# Fitting a nanobody to a DUF3088 protein

The target is a DUF3088 domain-containing protein from Pseudomonadota, possibly a single domain of it, and the binder is a 115-residue nanobody. Every structure and binding outcome here is a computed prediction, untested by experiment.

Target sequence: MKNTLYLLKMGFSDLNYPGSLFLCPDCTLLEGVLATNPELRESTDVVYVDFDKPRKLLVDLIGEENQSLPVLVFADGQNFINDVDGILAEFAMTNGCPAKHP

Starting nanobody: QVQLQESGGGLVQAGGSLRLSCAASGSDVGNNYMTWYRQAPGKQREWVATMGLGDLTAYASSVEGRFTLSRDNAKNTVYLQMNSLKPEDTAVYYCNLRDEDERYWGQGTQVTVSS

In silico complex, binder last:
Amino acid sequence: MKNTLYLLKMGFSDLNYPGSLFLCPDCTLLEGVLATNPELRESTDVVYVDFDKPRKLLVDLIGEENQSLPVLVFADGQNFINDVDGILAEFAMTNGCPAKHP
Amino acid sequence: QVQLQESGGGLVQAGGSLRLSCAASGSDVGNNYMTWYRQAPGKQREWVATMGLGDLTAYASSVEGRFTLSRDNAKNTVYLQMNSLKPEDTAVYYCNLRDEDERYWGQGTQVTVSS
Repeated sequence: MKNTLYLLKMGFSDLNYPGSLFLCPDCTLLEGVLATNPELRESTDVVYVDFDKPRKLLVDLIGEENQSLPVLVFADGQNFINDVDGILAEFAMTNGCPAKHP
Repeated sequence: QVQLQESGGGLVQAGGSLRLSCAASGSDVGNNYMTWYRQAPGKQREWVATMGLGDLTAYASSVEGRFTLSRDNAKNTVYLQMNSLKPEDTAVYYCNLRDEDERYWGQGTQVTVSS
């Protein structure tokens, strides 16, 4: 079983800002980390989530209060990280990935 | 053998403060990633905060500004100062030490925040 990284699908629409497409900066950062670290990418399942709430996939896994992205859900079925800085810390520790520059 | 012991939990009124401690033996808190997780009843264990190497800290957005990590290498202990506590902070808090590919967990300490 692999850990699963949930990301906002790039190029999403937001009804509060019609006529534009958006990216999530935190999710995009993690896509860059995956792209430059092939061992991490191969050991990680990536799932893209649509922007609109409720994000039922996340709600069912970790509760309706935890719908923000990105989220890393551990294969052990016990743990998750719902913040980009925590996810980066995990990747640095497990795969030697670079830390975010201060 | 790496062992972790959490302490400092208890019952506190909303708006109050607690300081959790995680005392380690068998490995140095200063040379490893030290992480706090919490688990509310019926939920999966949620990341709270990590102290990485070089005293680099990261916090979950739900606790940032209210919780503060610190480390005392002489006592081989990591602390989580929790201020402005809310009922939604109610959980068992677990300390984790990561040593290469090994994760070590304490038994947890209960934090209950009453409204």

Residues are numbered sequentially along each chain, without an antibody numbering scheme.

The starting nanobody binds largely through its framework. Its Arg45 and Trp47 form backbone hydrogen bonds with the target around Phe80, and its Lys43 makes a salt bridge with target Glu65. The CDR loops meet a target helix: Tyr33 rests against Met93, Thr50 against Ala89 and Ala58 against Asp85, while Arg98 and Arg103 both pair with Glu90.

Each mutant is made from, and compared with, the best design so far, called the parent.

## T50N and A58M

Would you expect T50N with A58M to loosen the binder's hold on the target?

Result: Yes, the predicted hold loosens. In the parent, these small CDR2 residues lie against target Ala89 and Asp85. The mutant cannot be placed reliably on the target. Larger side chains may crowd the helix, but either mutation could be responsible.

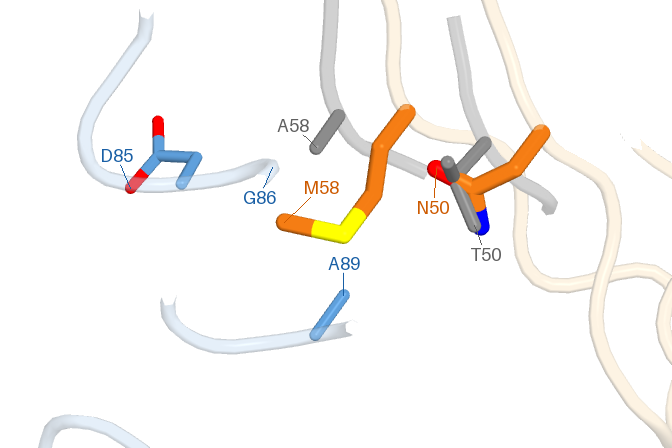
T50N and A58M near target Asp85, Gly86 and Ala89, with old side chains gray, new ones orange and target residues blue. The close-ups each come from a single predicted structure, whose polar contacts are dashed; some don't hold up in repeat predictions, and the text doesn't count them.

## Y33E

Does Y33E cost us anything in predicted binding?

Result: Yes, binding suffers. Tyr33 in CDR1 lays its ring against target Met93, whereas the glutamate mutant finds no dependable binding position. A carboxylate is probably a poor partner for methionine, especially with target Glu90 nearby.

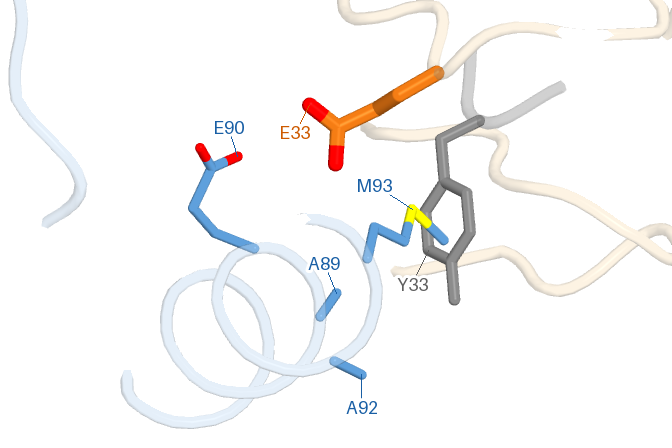
Y33E beside target Ala89, Glu90, Ala92 and Met93.

## R98N

Does the R98N mutant show enhanced predicted affinity over the parent?

Result: Yes, greatly enhanced. Asn98 in CDR3 keeps the arginine's contact with target Met93 but gives up its salt bridge to Glu90. That loss alone does not explain a gain. Perhaps a second positive charge is unwelcome where the binder's Arg103 already pairs with Glu90. This mutant becomes the parent.

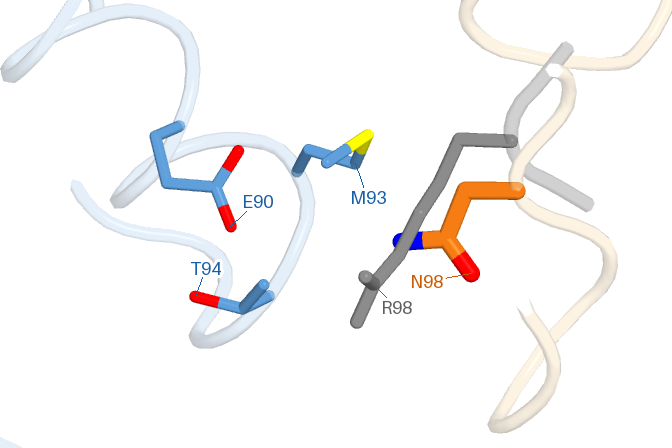
R98N beside target Glu90, Met93 and Thr94.

## Y33W and Y59V

Would Y33W with Y59V be a step backward?

Result: No, the prediction is more like standing still. Tyr33 touches target Ala92 and Met93 in this parent, and tryptophan keeps both while reaching Ala89. In CDR2, Val59 loses the tyrosine's faint contact with target Asp83 and Asp85, while the binder's Ser61 gains a hydrogen bond to Asp83. Another large aromatic seems acceptable at 33, though the mutations could offset each other. The parent stays.

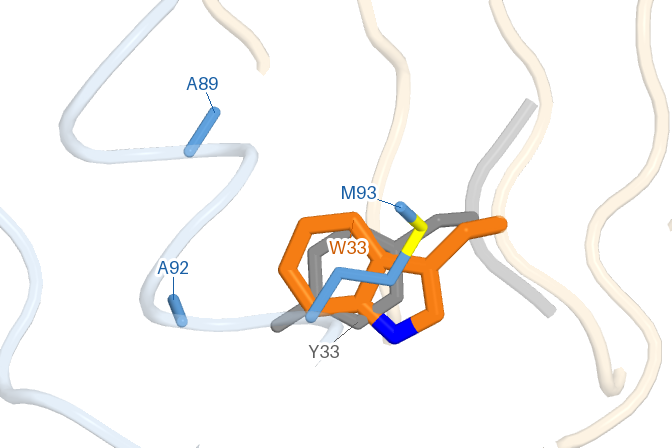
Y33W beside target Ala89, Ala92 and Met93.

## Y33F and R103Q

Is the binder improved by Y33F with R103Q?

Result: It appears not; predicted binding worsens sharply, and no trustworthy complex emerges. Phenylalanine strips the hydroxyl from the ring facing target Ala92 and Met93. Glutamine removes the CDR3 charge that pairs with target Glu90. We cannot separate their effects from this mutant.

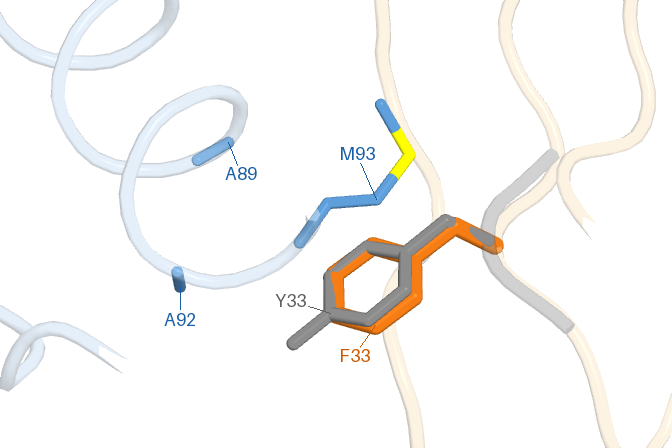
Y33F beside target Ala89, Ala92 and Met93.

## Y33N and A58T

Is Y33N with A58T expected to increase affinity?

Result: No, a large decrease is expected. Asn33 still touches target Met93 and hydrogen-bonds to the backbone of Ala89, but leaves Ala92. Thr58 meets target Asp85 as alanine does. Elsewhere, the binder's Asn98 gains a hydrogen bond to Glu90, while its Gln44 and Ser61 lose bonds to Asn79 and Asp83. The missing ring is a plausible cause, though A58T may contribute.

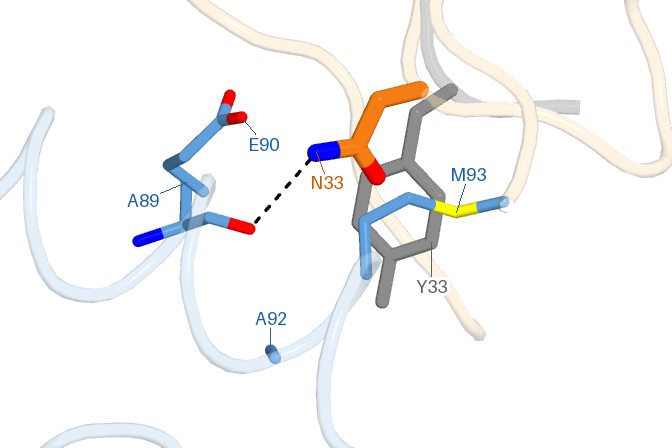
Y33N beside target Ala89, Glu90, Ala92 and Met93.

## Y33T

Would you expect Y33T to loosen the binder's hold?

Result: Yes, the modelled hold loosens greatly. Threonine reaches target Met93 but not Ala92, and the binder's Gln44 shifts its hydrogen bond from the backbone of Asn79 to that of Gly77. A hydroxyl on a short side chain apparently cannot stand in for tyrosine's broad ring.

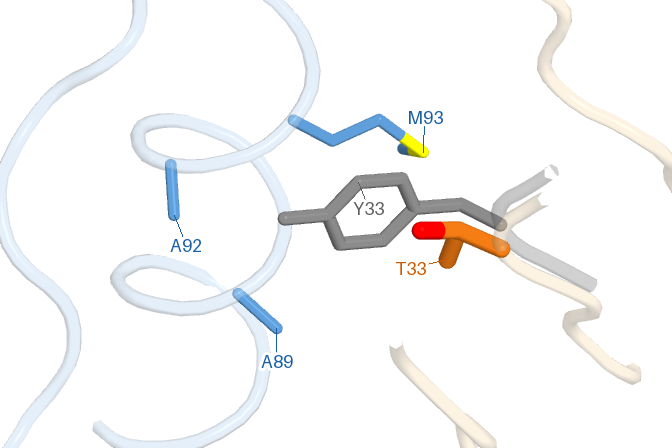
Y33T beside target Ala89, Ala92 and Met93.

## N98S

Does N98S cost us anything in binding?

Result: No, predicted binding holds about level. Serine touches target Met93 just as asparagine does, suggesting that the amide is not essential and another neutral side chain can serve. The parent keeps Asn98.

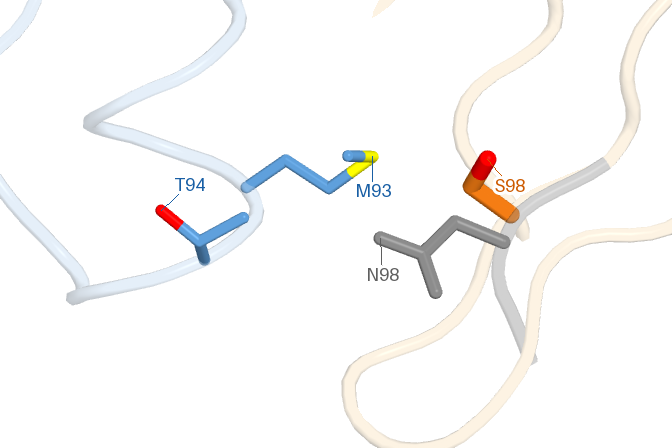
N98S beside target Met93 and Thr94.

## Y33R

Does the Y33R mutant show enhanced predicted affinity?

Result: No, it is much diminished. With arginine replacing the ring against target Ala92 and Met93, the binder's placement becomes uncertain. Although target Glu90 is nearby, both charges have now fared poorly at 33, which suggests a mainly hydrophobic job for this position.

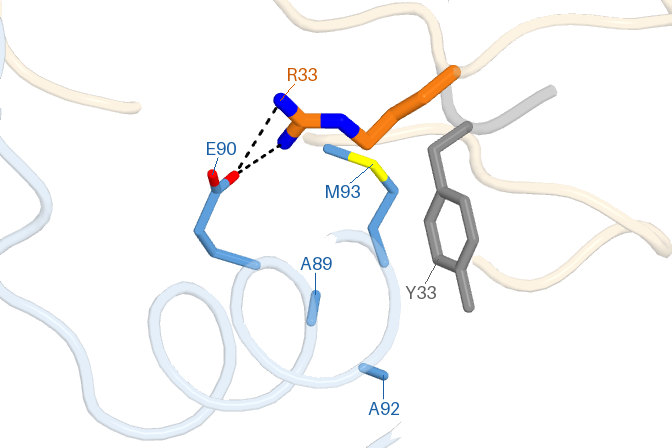
Y33R beside target Ala89, Glu90, Ala92 and Met93.

## Y33I

Would Y33I be a step backward?

Result: Yes, predicted binding worsens greatly. The isoleucine mutant yields no convincing complex. Hydrophobicity alone seems insufficient, perhaps because a short, branched side chain cannot cover target Ala92 and Met93 as a flat ring does.

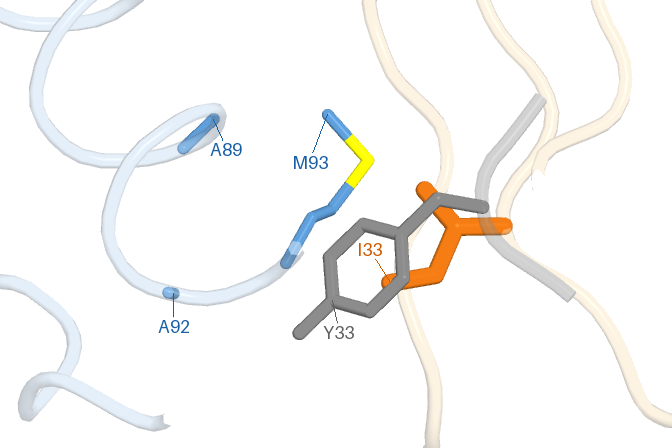
Y33I beside target Ala89, Ala92 and Met93.

## R103L

Is the binder improved by R103L?

Result: It appears not; computed binding is far worse. Leucine cannot make the salt bridge to target Glu90, and the mutant has no reliable placement. With Arg98 already gone, Arg103 probably supplies the charge this glutamate needs. That would also fit the outcome of the mutant carrying R103Q.

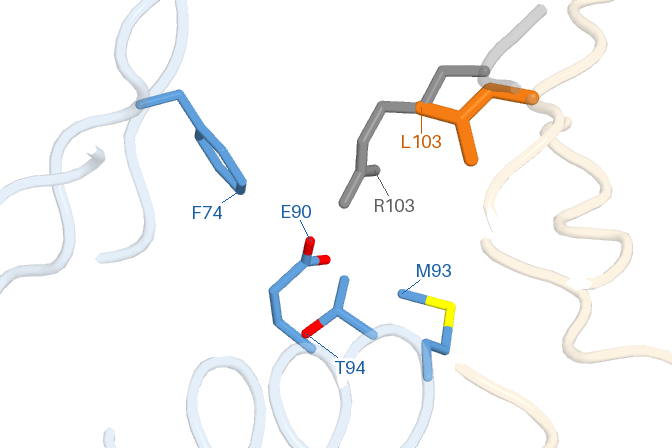
R103L among target Phe74, Glu90, Met93 and Thr94.

## G52M

Is G52M expected to increase affinity?

Result: Yes, an increase is expected. Gly52 in CDR2 has no side chain and makes no lasting contact, whereas methionine reaches target Ala89. Its flexible, nonpolar chain likely fills unused space over the small alanine. This mutant becomes the parent.

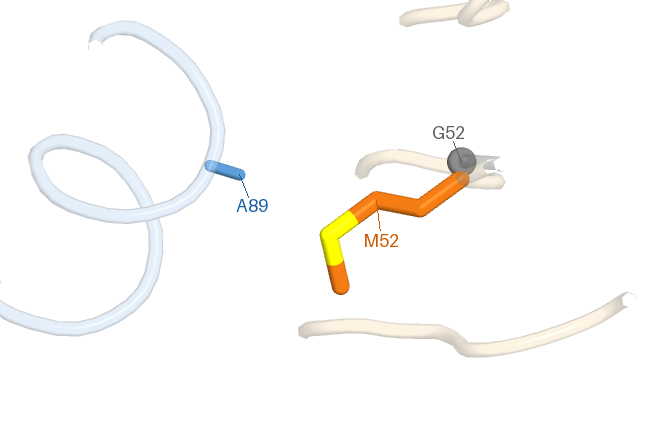
G52M beside target Ala89.

## Y33L

Would you expect Y33L to loosen the binder's hold?

Result: Yes, the predicted hold is much looser. Leucine keeps target Met93 but loses Ala92. The binder's Arg45 also loses a hydrogen bond to Asn79, and new contacts from Gln44 to Gly77 and Arg103 to Phe74 evidently do not compensate. Again, an aliphatic chain seems a poor substitute for the ring.

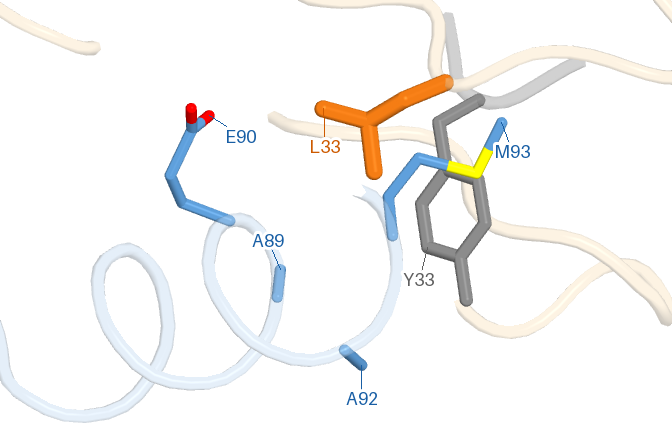
Y33L beside target Ala89, Glu90, Ala92 and Met93.

## T35E and N98Y

Does T35E with N98Y cost us anything in binding?

Result: No, it gains predicted binding. Tyr98 extends the asparagine's contact with target Met93 to include Thr94. In CDR1, Glu35 reaches Met93 where threonine has no stable contact, though it sits near the like charge of target Glu90. Meanwhile, the binder's Tyr33 leaves Ala92, Arg103 meets Phe74, and Gln44 trades a hydrogen bond to the Leu61 backbone for one to Gly77.

Fuller coverage around Met93 may outweigh the repulsion, but neither mutation can take the credit alone. Both pass into the new parent.

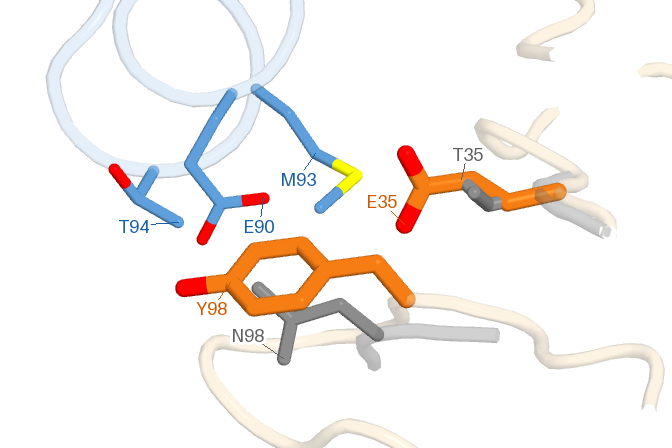
T35E and N98Y beside target Glu90, Met93 and Thr94.

## E35Y

Does the E35Y mutant show enhanced predicted affinity?

Result: No, it is sharply diminished. Tyrosine replaces the like-charge pairing with a hydrogen bond to target Glu90, which looks attractive, but loses the contact with Met93. The binder's Tyr33, Gln44 and Arg103 revert to their earlier contacts, and its Ala58 settles against Asp85. These changes do not clearly explain the drop; the ring may be too bulky here.

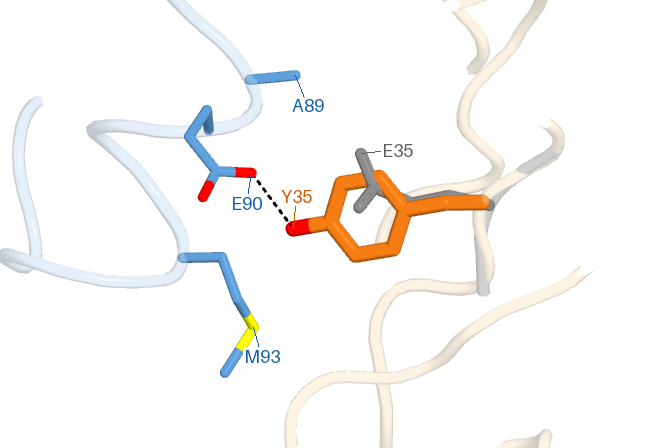
E35Y beside target Ala89, Glu90 and Met93.

## A58V

Would A58V be a step backward?

Result: No, predicted binding stays about where it is. Ala58 only grazes target Asp85 in this parent, and valine adds a similarly light touch on Ala89. Such glancing contacts probably contribute little, and the parent is kept.

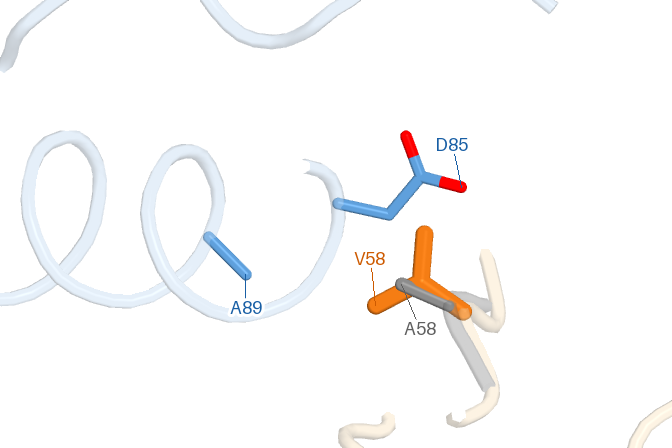
A58V near target Asp85 and Ala89.

## D55G

Is the binder improved by D55G?

Result: It appears not; the prediction hardly changes. Neither aspartate nor glycine at this CDR2 position keeps in contact with the target, so the lost charge seems unimportant. Asp55 remains.

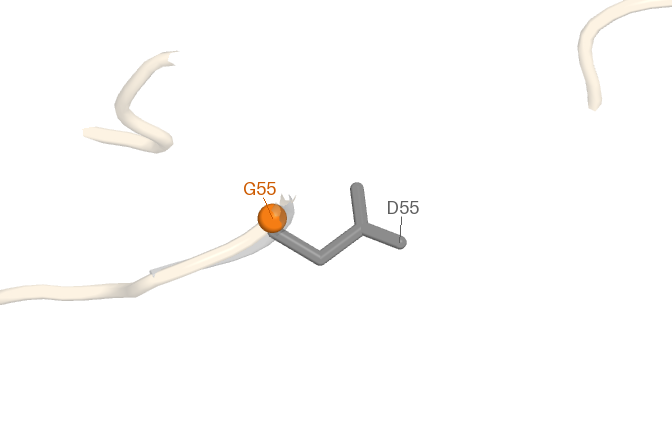
D55G, with no target residue close enough to draw.

## Y59L

Is Y59L expected to increase affinity?

Result: No, essentially no change is expected. Tyr59 skims target Asp83 and Asp85, and leucine skims only Asp83. This ring seems peripheral to the interface, consistent with the mutant carrying Y59V. The parent stays.

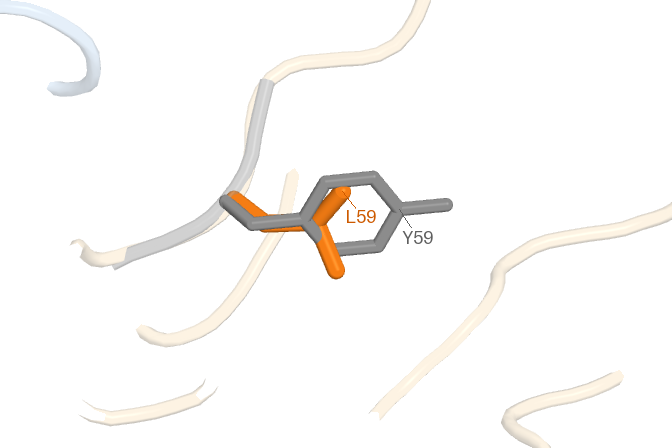
Y59L, with no target residue near enough to show.

## D99E

Would you expect D99E to loosen the binder's hold?

Result: No, the predicted hold is about the same. This CDR3 mutation lengthens the side chain and keeps its charge, but neither version engages the target consistently. The mutation is not carried forward.

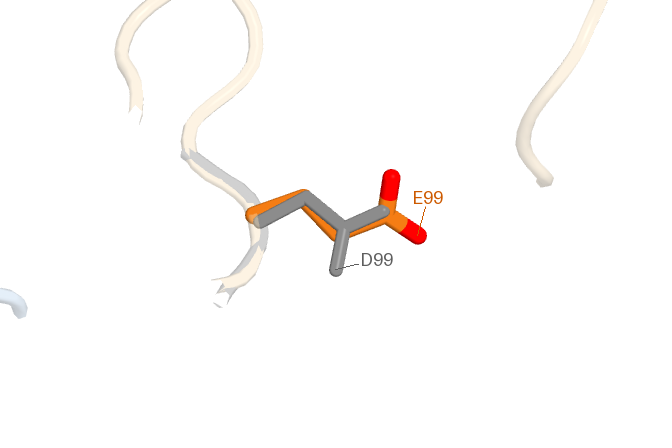
D99E, with no target residue in drawing range.

## The final design

The best design carries T35E, G52M and R98Y, the last reached by way of asparagine. Its interface is confidently modelled, and its predicted binding is far better than that of the starting nanobody.

Final sequence: QVQLQESGGGLVQAGGSLRLSCAASGSDVGNNYMEWYRQAPGKQREWVATMMLGDLTAYASSVEGRFTLSRDNAKNTVYLQMNSLKPEDTAVYYCNLYDEDERYWGQGTQVTVSS

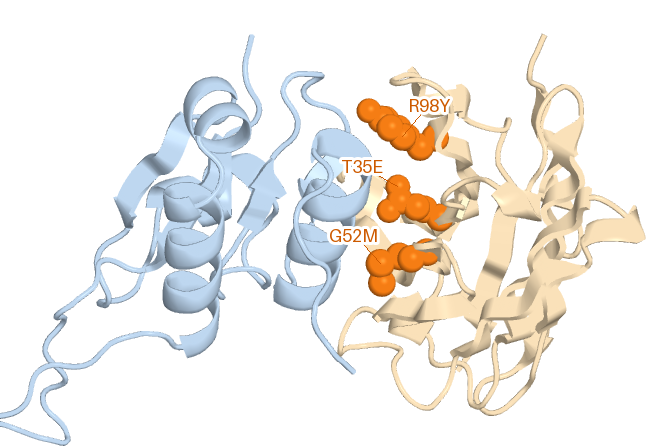
The final complex, with the target pale blue, the binder pale orange and side chains that differ from the start as orange spheres.

## What this target wants

The predicted interface rests on the binder's framework. Residues 44 to 47 run along target Gly77 to Ile81, Lys43 pairs with Glu65, and Ser61 bonds to Asp83. These positions were never mutated, so their importance is inferred from structure alone.

Along the target helix, the predictions favor a large aromatic at binder position 33 against Met93: tyrosine, or possibly tryptophan. They favor arginine at 103 for Glu90, methionine at 52 over Ala89, and a neutral residue at 98. The best combination has Tyr98 with Glu35, both touching Met93. Binder positions 55, 59 and 99 appear tolerant of the mutations tried, as does 58 of valine.

The predictions argue against charged, small or aliphatic residues at 33, loss of Arg103, arginine at 98, tyrosine at 35, and Asn50 together with Met58. They reward nonpolar coverage of Ala89 and Met93 more consistently than extra salt bridges or hydrogen bonds to Glu90.